# Substitutions in an antibody Fv against a DUF6916 family protein

The target is a DUF6916 family protein from Sphingomonadales: MSNTECIGWSDFAGREGRAYTLQAGGDLHEVTLEHAKHLGGAIRAGGSFRLAFRGPCEPVLPQAVYRLQGEDFDGEIFLVPISRDDTGTLYEAIFN

The starting Fv, numbered sequentially along each chain, is: VH: EVKLVESGGGLVQPGGSLRLACATSGFTFSDYQMSWVRQPPGKALEWLGFIRSKGFGETTEYSASVKGRFTISRDNSQSSLYLQMNTLRAEDSATYYCARGGNDPDDRREYWGQGTLVTVSA VL: DIVMTQSPSSLAVSAGEKVTMNCKSSQSLTLVKGQAAALAWYQQKPGQSPKLLIYWASIRLSGVPDRFTGSGSGTDFALTISSVQAEDLAVYYCKQYVNLYTFGGGTKLEIK

Folding the sequences together gives this model.
Amino acid sequence: MSNTECIGWSDFAGREGRAYTLQAGGDLHEVTLEHAKHLGGAIRAGGSFRLAFRGPCEPVLPQAVYRLQGEDFDGEIFLVPISRDDTGTLYEAIFN
Amino acid sequence: EVKLVESGGGLVQPGGSLRLACATSGFTFSDYQMSWVRQPPGKALEWLGFIRSKGFGETTEYSASVKGRFTISRDNSQSSLYLQMNTLRAEDSATYYCARGGNDPDDRREYWGQGTLVTVSA
Amino acid sequence: DIVMTQSPSSLAVSAGEKVTMNCKSSQSLTLVKGQAAALAWYQQKPGQSPKLLIYWASIRLSGVPDRFTGSGSGTDFALTISSVQAEDLAVYYCKQYVNLYTFGGGTKLEIK
């Protein structure tokens, strides 16, 4: 388990296109990091940032906390579905 | 240019019904979640409910204060949002706004109509 | 239901002064440590519809002046205007969006 206590920009910077697994209970869902955008500021060490993950069109995952697992990441993330189209559902997370 | 225009407000007796409409233009209506929010004169904003976009199944959620009495619907072919209000009470007197939520990670702007006044006569 | 409480209910300041208004929720709006709270701020000028200023507690919407700063986490949030201008006369509302939506009672800002 790497980096479970201190989620930062360095965990996601430059990682667009990588696959992650979201877990809620016993169900696993694959998502791809589509956007990672640095927002800056002094609220948190290393600056604030926004992540957008794309998952499949179905199922649409509700707004909730999920366990997000990837090659170099394992931790909880609060995701909000913000849009859905023929290419999938987009979920947002903000760290500040 | 994004526009939202509420209509259908007016004077109604307690126990009555009223149907509000929100006509929209300047955006792809079916892509957006839409909300109804009211504000009694001189009082705070109160969210009433929303209806999800076509992509999220057009499902509805309501505040406890209006659940069971109010119904939100949408007609995507007419780019219009509706609020059916039944069993109206004096405390339902307010200006009613429709609002478009943001759905783009790079543009989370919301748009609101100018409101329509509903007066439930005492 | 999540209750949102704003304070003060009103205040009056001179142009150029700094103001801070507060919003408190009955439950944490920070669901994951280090992640942004699901909290928005709205401005409603006299006779106008509300306008979104800030979302995720601290992210200014494009076009919102830099003098507006949102802060806070957990249950305690603040909106700060660093140098109040005449056009900032409005009622300010916080809104939670963790579970459906709930507005606070508002803070009325007057300019002396």

All structures and outcomes here are computed predictions, not laboratory measurements.

## 1. Heavy-chain N103S and light-chain V32A

Heavy-chain Asn103 grazes target Ile82 and Ser83, while light-chain Val32 nestles against target Val65, Glu76, Ile77 and Phe78. What happens when both shrink?

Predicted affinity is far lower, and no reliable binding arrangement emerges. Lost valine packing is a plausible cause, but the substitutions cannot be separated.

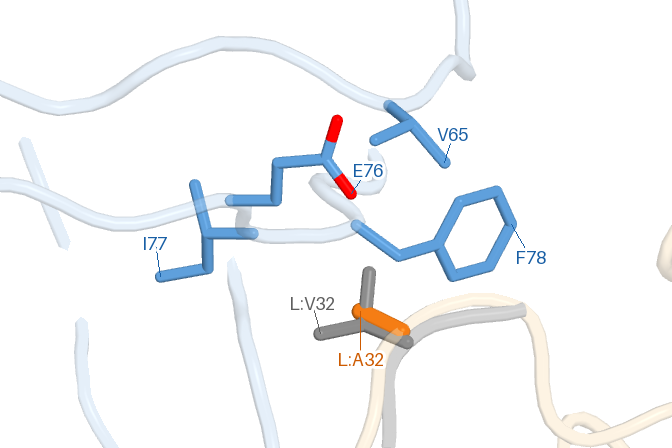
Light-chain V32A beside target Val65, Glu76, Ile77 and Phe78, with the old side chain gray, the new one orange and target residues blue. Dashes in these pictures mark polar contacts in a single prediction; some don't hold up in repeat predictions, and the text doesn't count them.

## 2. Light-chain A38L

Light-chain Ala38 only just reaches target Phe78. Does a longer side chain matter?

The substitution is predicted to be neutral and is not kept. Leucine meets Phe78, but light-chain Trp56 loses that ring and light-chain Leu31 loses target Val65, perhaps cancelling the gain.

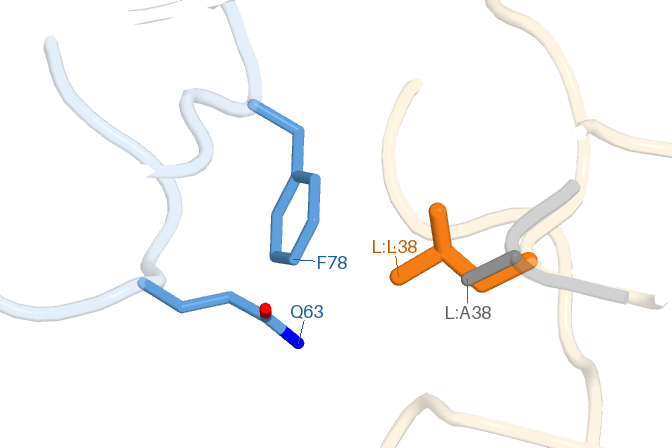
Light-chain A38L with target Gln63 and Phe78.

## 3. Heavy-chain F56Y and P105W

Heavy-chain Phe56 lies against target Val60, Pro81 through Arg84, and Thr89. Heavy-chain Pro105 touches target Ile82 and Leu90, and its backbone hydrogen-bonds to Arg50. How do larger side chains fare?

Together they are predicted to be deleterious. The modelled complex is too uncertain to show why.

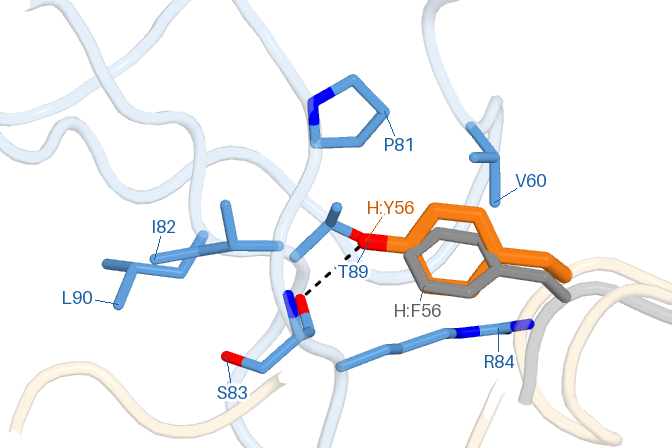
Heavy-chain F56Y among target Val60, Pro81 through Arg84, and Thr89.

## 4. Heavy-chain F56H and R108N

Heavy-chain Phe56 occupies that same patch, and heavy-chain Arg108 forms a salt bridge with target Glu92. What if they become histidine and asparagine?

Predicted affinity is lower, and the Fv has no dependable placement. A more polar ring, the missing charge or both could be responsible.

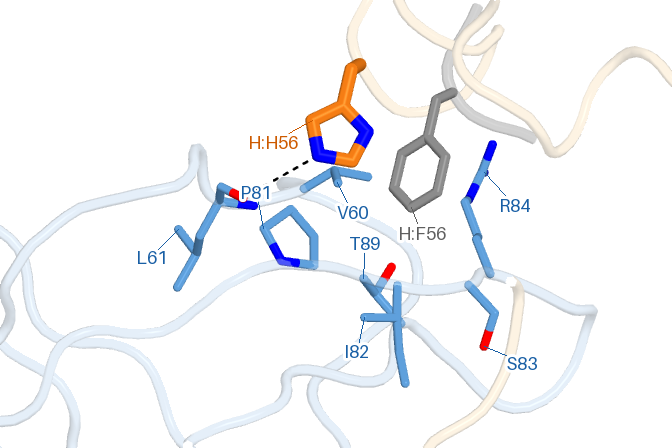
Heavy-chain F56H near target Val60, Leu61 and Pro81 through Arg84.

## 5. Light-chain Q35R and A36M

Light-chain Gln35 contacts target Phe78 and Phe95 and hydrogen-bonds to the Phe78 backbone. Light-chain Ala36 rests on target Ile94, their backbones hydrogen-bonded. What does lengthening both do?

It leaves predicted affinity far lower. The new contacts are uncertain, though long side chains may disrupt a loop lying so close to the target's strands.

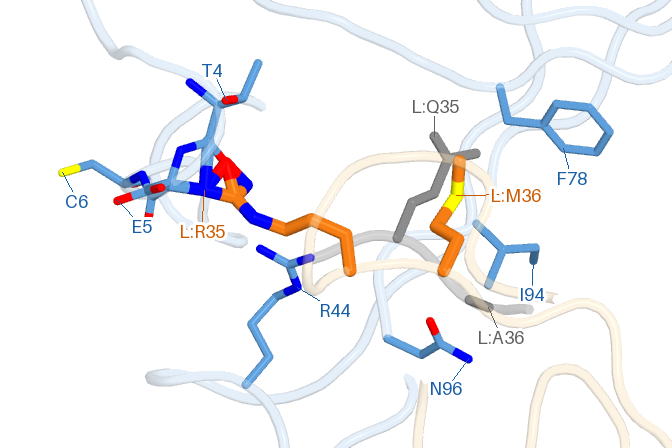
Light-chain Q35R and A36M with target Arg44, Phe78, Ile94 and Asn96.

## 6. Heavy-chain P105W

What if only heavy-chain Pro105, beside target Arg50, Ile82 and Leu90, becomes tryptophan?

Predicted affinity is about the same, so proline stays. Tryptophan keeps the backbone bond and lies against target His35, Arg50, Leu51 and Ala52, apparently trading one surface for another. This implicates F56Y, or the combination, in variant 3.

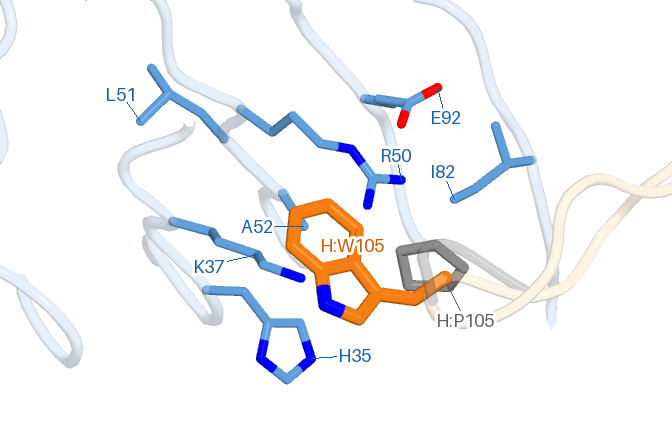
Heavy-chain P105W with target His35, Arg50, Leu51, Ala52 and Ile82.

## 7. Heavy-chain D106Y

Heavy-chain Asp106 forms salt bridges with target Lys37 and Arg50. How does an uncharged ring compare?

The exchange is predicted to be neutral, leaving the starting Fv as the best design so far. Tyrosine leans on the same residues, so packing may compensate for charge pairing.

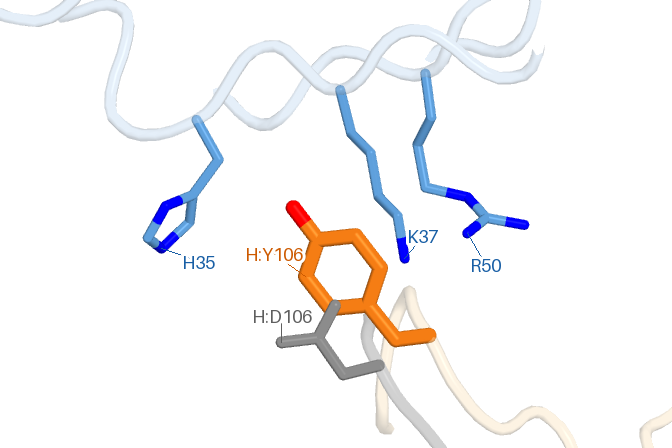
Heavy-chain D106Y with target His35, Lys37 and Arg50.

## 8. Light-chain L31K and A38L

Light-chain Leu31 contacts target Val65 and Phe78, and light-chain Ala38 skims Phe78. What comes of pairing a lysine with the leucine tried earlier?

Predicted affinity is higher, and both are carried forward. Both new side chains touch Phe78, while light-chain Trp56 leaves it and light-chain Tyr97 loses its bond to target Gln63. Since A38L alone changes little, lysine seems to matter, by itself or with leucine. The contacts do not explain why.

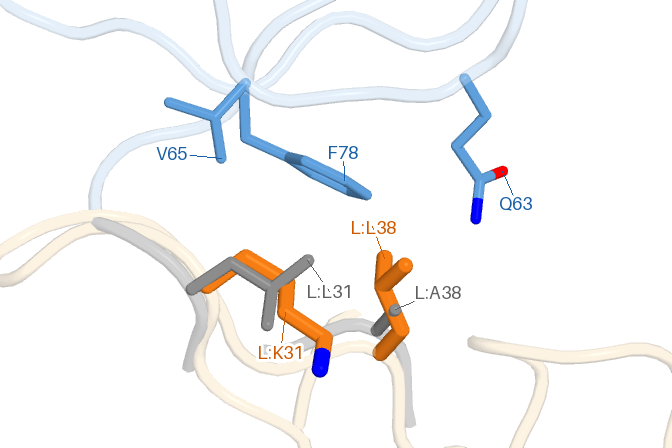
Light-chain L31K and A38L with target Gln63, Val65 and Phe78.

## 9. Heavy-chain N103P and light-chain Y97E

Heavy-chain Asn103 now brushes target Ile82, and light-chain Tyr97 hardly reaches target Gln63. What do proline and glutamate change?

The pair is predicted to be beneficial and joins the best design so far. Proline settles against Ile82, and glutamate's backbone restores the Gln63 hydrogen bond. Light-chain Ala36 and Trp56 also pick up target Asn96 and Phe78, respectively. Proline may stiffen its loop, but neither substitution is tested alone.

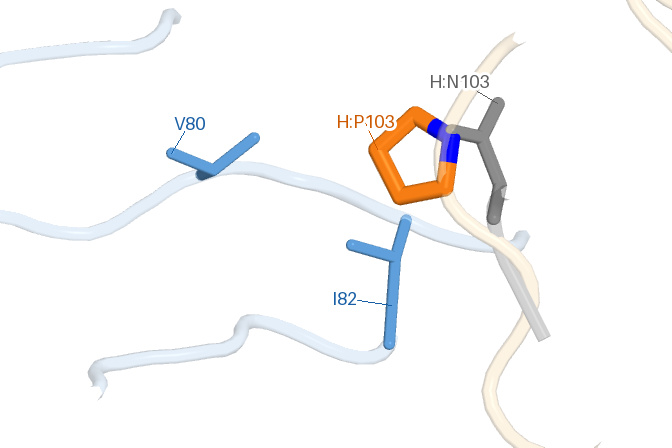
Heavy-chain N103P with target Val80 and Ile82.

## 10. Heavy-chain G101Y and light-chain V32A

Heavy-chain Gly101 has no consistent target contact, whereas light-chain Val32 touches target Val65 and Glu76 through Phe78. What if the first grows and the second shrinks?

The variant has lower predicted affinity. Tyrosine finds no steady partner, alanine merely grazes Val65 and Phe78, and heavy-chain Arg108 loses its salt bridge to target Glu92. As in variant 1, lost valine packing is suspect, though tyrosine could act indirectly.

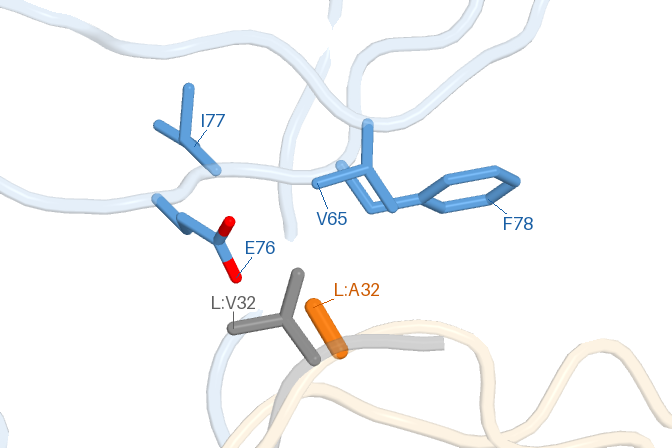
Light-chain V32A with target Val65 and Glu76 through Phe78.

## 11. Heavy-chain G55Q

Heavy-chain Gly55 hydrogen-bonds through its backbone to target Arg84. What does adding a side chain do?

Predicted affinity is essentially unchanged, and glycine stays. Glutamine keeps the bond, adds one to the Arg84 backbone and touches target Ser83 and Arg84. Losses elsewhere, including heavy-chain Phe56 against target Thr89, may offset this.

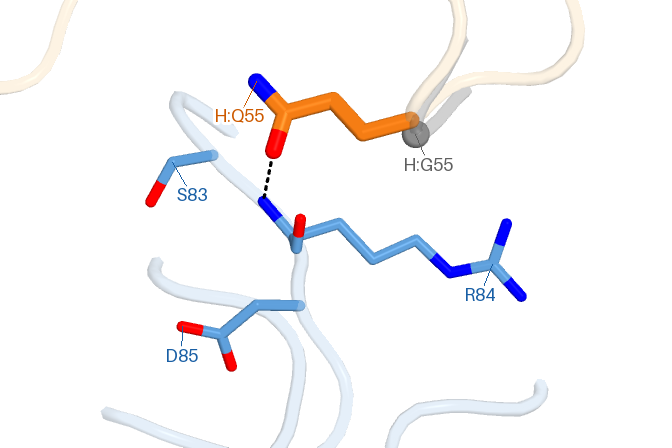
Heavy-chain G55Q with target Ser83, Arg84 and Asp85.

## 12. Light-chain V32Y and G34L

Light-chain Val32 sits on target Val65 and Glu76 through Phe78, and the light-chain Gly34 backbone bonds to target Arg44. How does the loop respond to extra bulk?

The pair is predicted to be strongly deleterious. Tyrosine reaches target Thr4 and hydrogen-bonds to Glu76 but abandons Ile77 and Phe78. Leucine keeps the backbone bond and meets target Thr4 and Glu5. Either may push the loop out of its close fit.

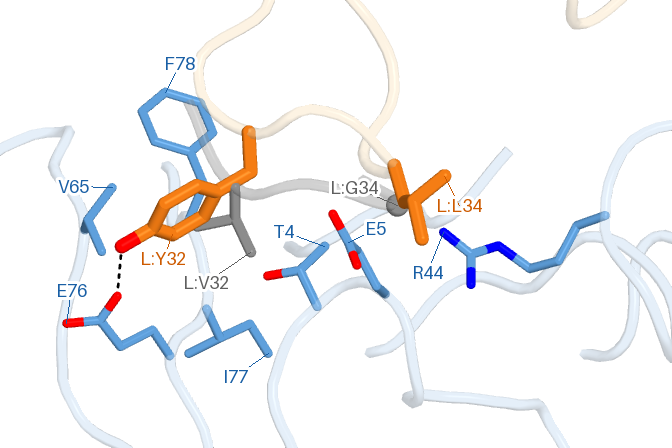
Light-chain V32Y and G34L with target Thr4, Glu5, Arg44, Val65 and Glu76 through Phe78.

## 13. Light-chain S58F

Light-chain Ser58 hydrogen-bonds to target Asn96. What follows when a ring replaces its hydroxyl?

Predicted affinity is higher, and phenylalanine is kept. It covers target Ser48, Ile94 and Asn96, while light-chain Gly34 gains a backbone bond with Asn96 and light-chain Trp56 loses one. Broader packing probably outweighs the serine's bond.

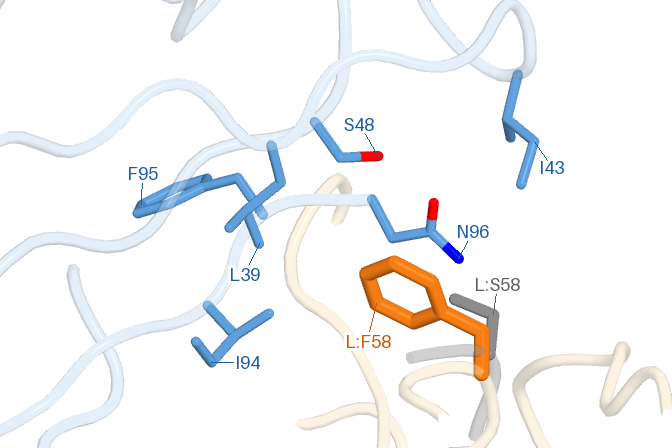
Light-chain S58F with target Ile43, Ser48, Ile94 and Asn96.

## 14. Light-chain A36P

Light-chain Ala36 touches target Ile94 and shares a backbone hydrogen bond with it. How does proline, which lacks an amide hydrogen, fare?

It is predicted to be beneficial and is carried forward. The bond disappears, but the ring contacts target Ile94, Phe95 and Asn96, and light-chain Gln35 now bonds to the Ile94 backbone. Light-chain Leu38 and Phe58 also reach target Gln63 and Ile43, respectively. A snugger, stiffer loop likely repays the loss.

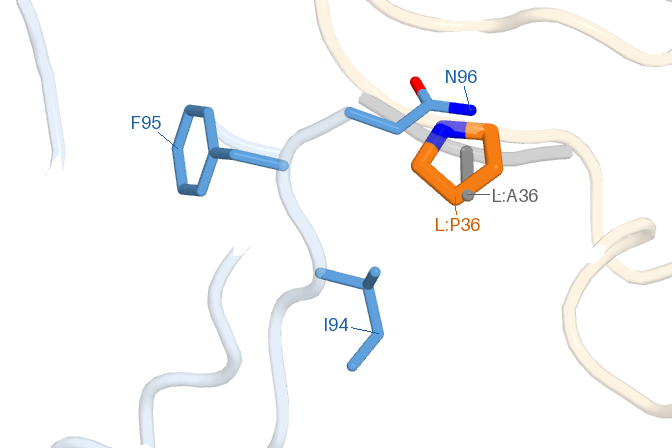
Light-chain A36P with target Ile94, Phe95 and Asn96.

## 15. Heavy-chain F56Y

Heavy-chain Phe56 still contacts target Val60, Pro81 through Arg84, and Thr89. What difference does one hydroxyl make?

Predicted affinity is far lower. Tyrosine retains only Val60 and Pro81, and heavy-chain Pro103 and Pro105 lose target Val80 and Ser83, respectively. The site seems to suit a wholly nonpolar ring, consistent with variants 3 and 4.

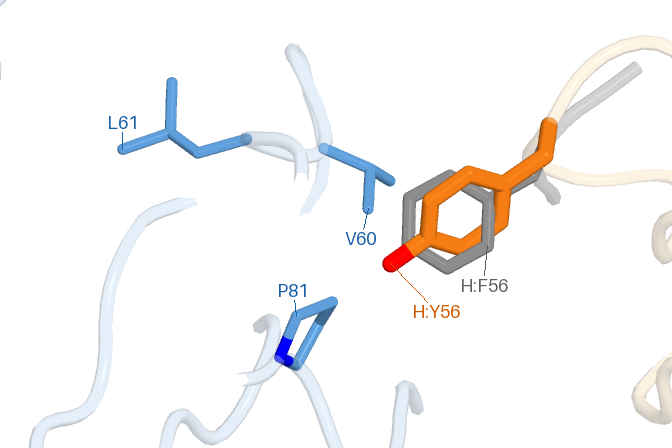
Heavy-chain F56Y with target Val60, Leu61 and Pro81, the old binder overlaid on the new pose.

## 16. Heavy-chain P105Y and light-chain V98H

Heavy-chain Pro105 touches target Ser83, and its backbone bonds to Arg50. The light-chain Val98 backbone bonds to target Gln63. What do aromatic side chains bring?

The variant is predicted to be neutral and is set aside. Tyrosine meets target His35, Arg50 and Ala52, and histidine meets target Phe78. Both backbone bonds survive, which may explain the tolerance.

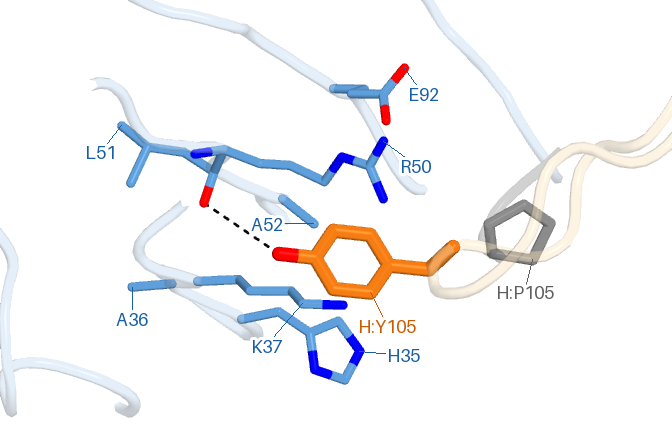
Heavy-chain P105Y with target His35, Arg50 and Ala52.

## 17. Light-chain I59F

Light-chain Ile59 rests against target Ile94. How does phenylalanine compare?

Predicted affinity is lower, so isoleucine stays. The ring adds target Leu39 and Ser48, but heavy-chain contacts with target Val80 and Ser83 lapse, as does that of light-chain Leu38 with target Gln63. The bulk may shift the whole Fv.

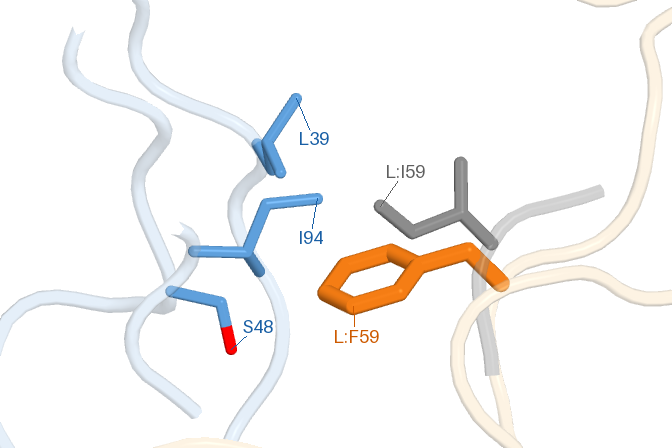
Light-chain I59F with target Leu39, Ser48 and Ile94.

## What this target wants from a binder

The best design is variant 14, carrying heavy-chain N103P and light-chain L31K, A36P, A38L, S58F and Y97E. Its interface is confidently modelled, and its predicted affinity is far higher than at the start.

Its sequence is: VH: EVKLVESGGGLVQPGGSLRLACATSGFTFSDYQMSWVRQPPGKALEWLGFIRSKGFGETTEYSASVKGRFTISRDNSQSSLYLQMNTLRAEDSATYYCARGGPDPDDRREYWGQGTLVTVSA VL: DIVMTQSPSSLAVSAGEKVTMNCKSSQSLTKVKGQPALLAWYQQKPGQSPKLLIYWAFIRLSGVPDRFTGSGSGTDFALTISSVQAEDLAVYYCKQEVNLYTFGGGTKLEIK

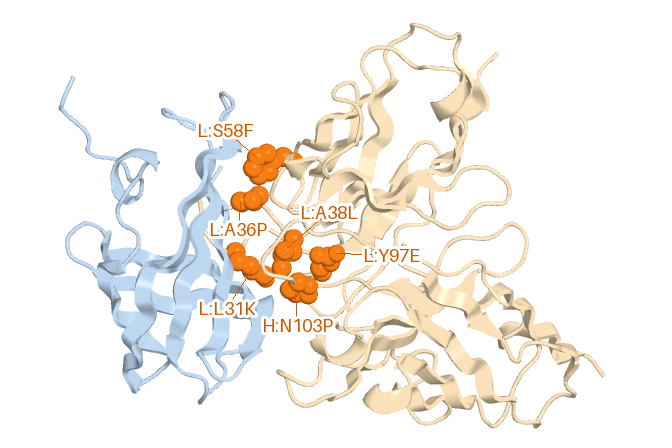
The final complex, with the target pale blue, the binder pale orange and side chains that differ from the start as orange spheres.

The predictions favor close, largely nonpolar packing across the target's strands. Light-chain Lys31, Val32, Gln35, Leu38 and Trp56 surround target Phe78, while target Ile94 suits a light-chain proline at 36, phenylalanine at 58 and isoleucine at 59. Around target Ile82, the favored heavy-chain residues are phenylalanine at 56 and, less certainly, proline at 103.

Heavy-chain positions 55 and 105 and light-chain 97 and 98 hydrogen-bond through their backbones and accept the alternatives tried, apart from P105W when combined with F56Y. The starting salt bridges, absent from the final interface, appear dispensable.

The predictions argue against polar rings at heavy-chain 56 and phenylalanine at light-chain 59. From paired substitutions only, they also discourage resizing light-chain Val32 or putting bulkier, flexible side chains at light-chain 34 through 36.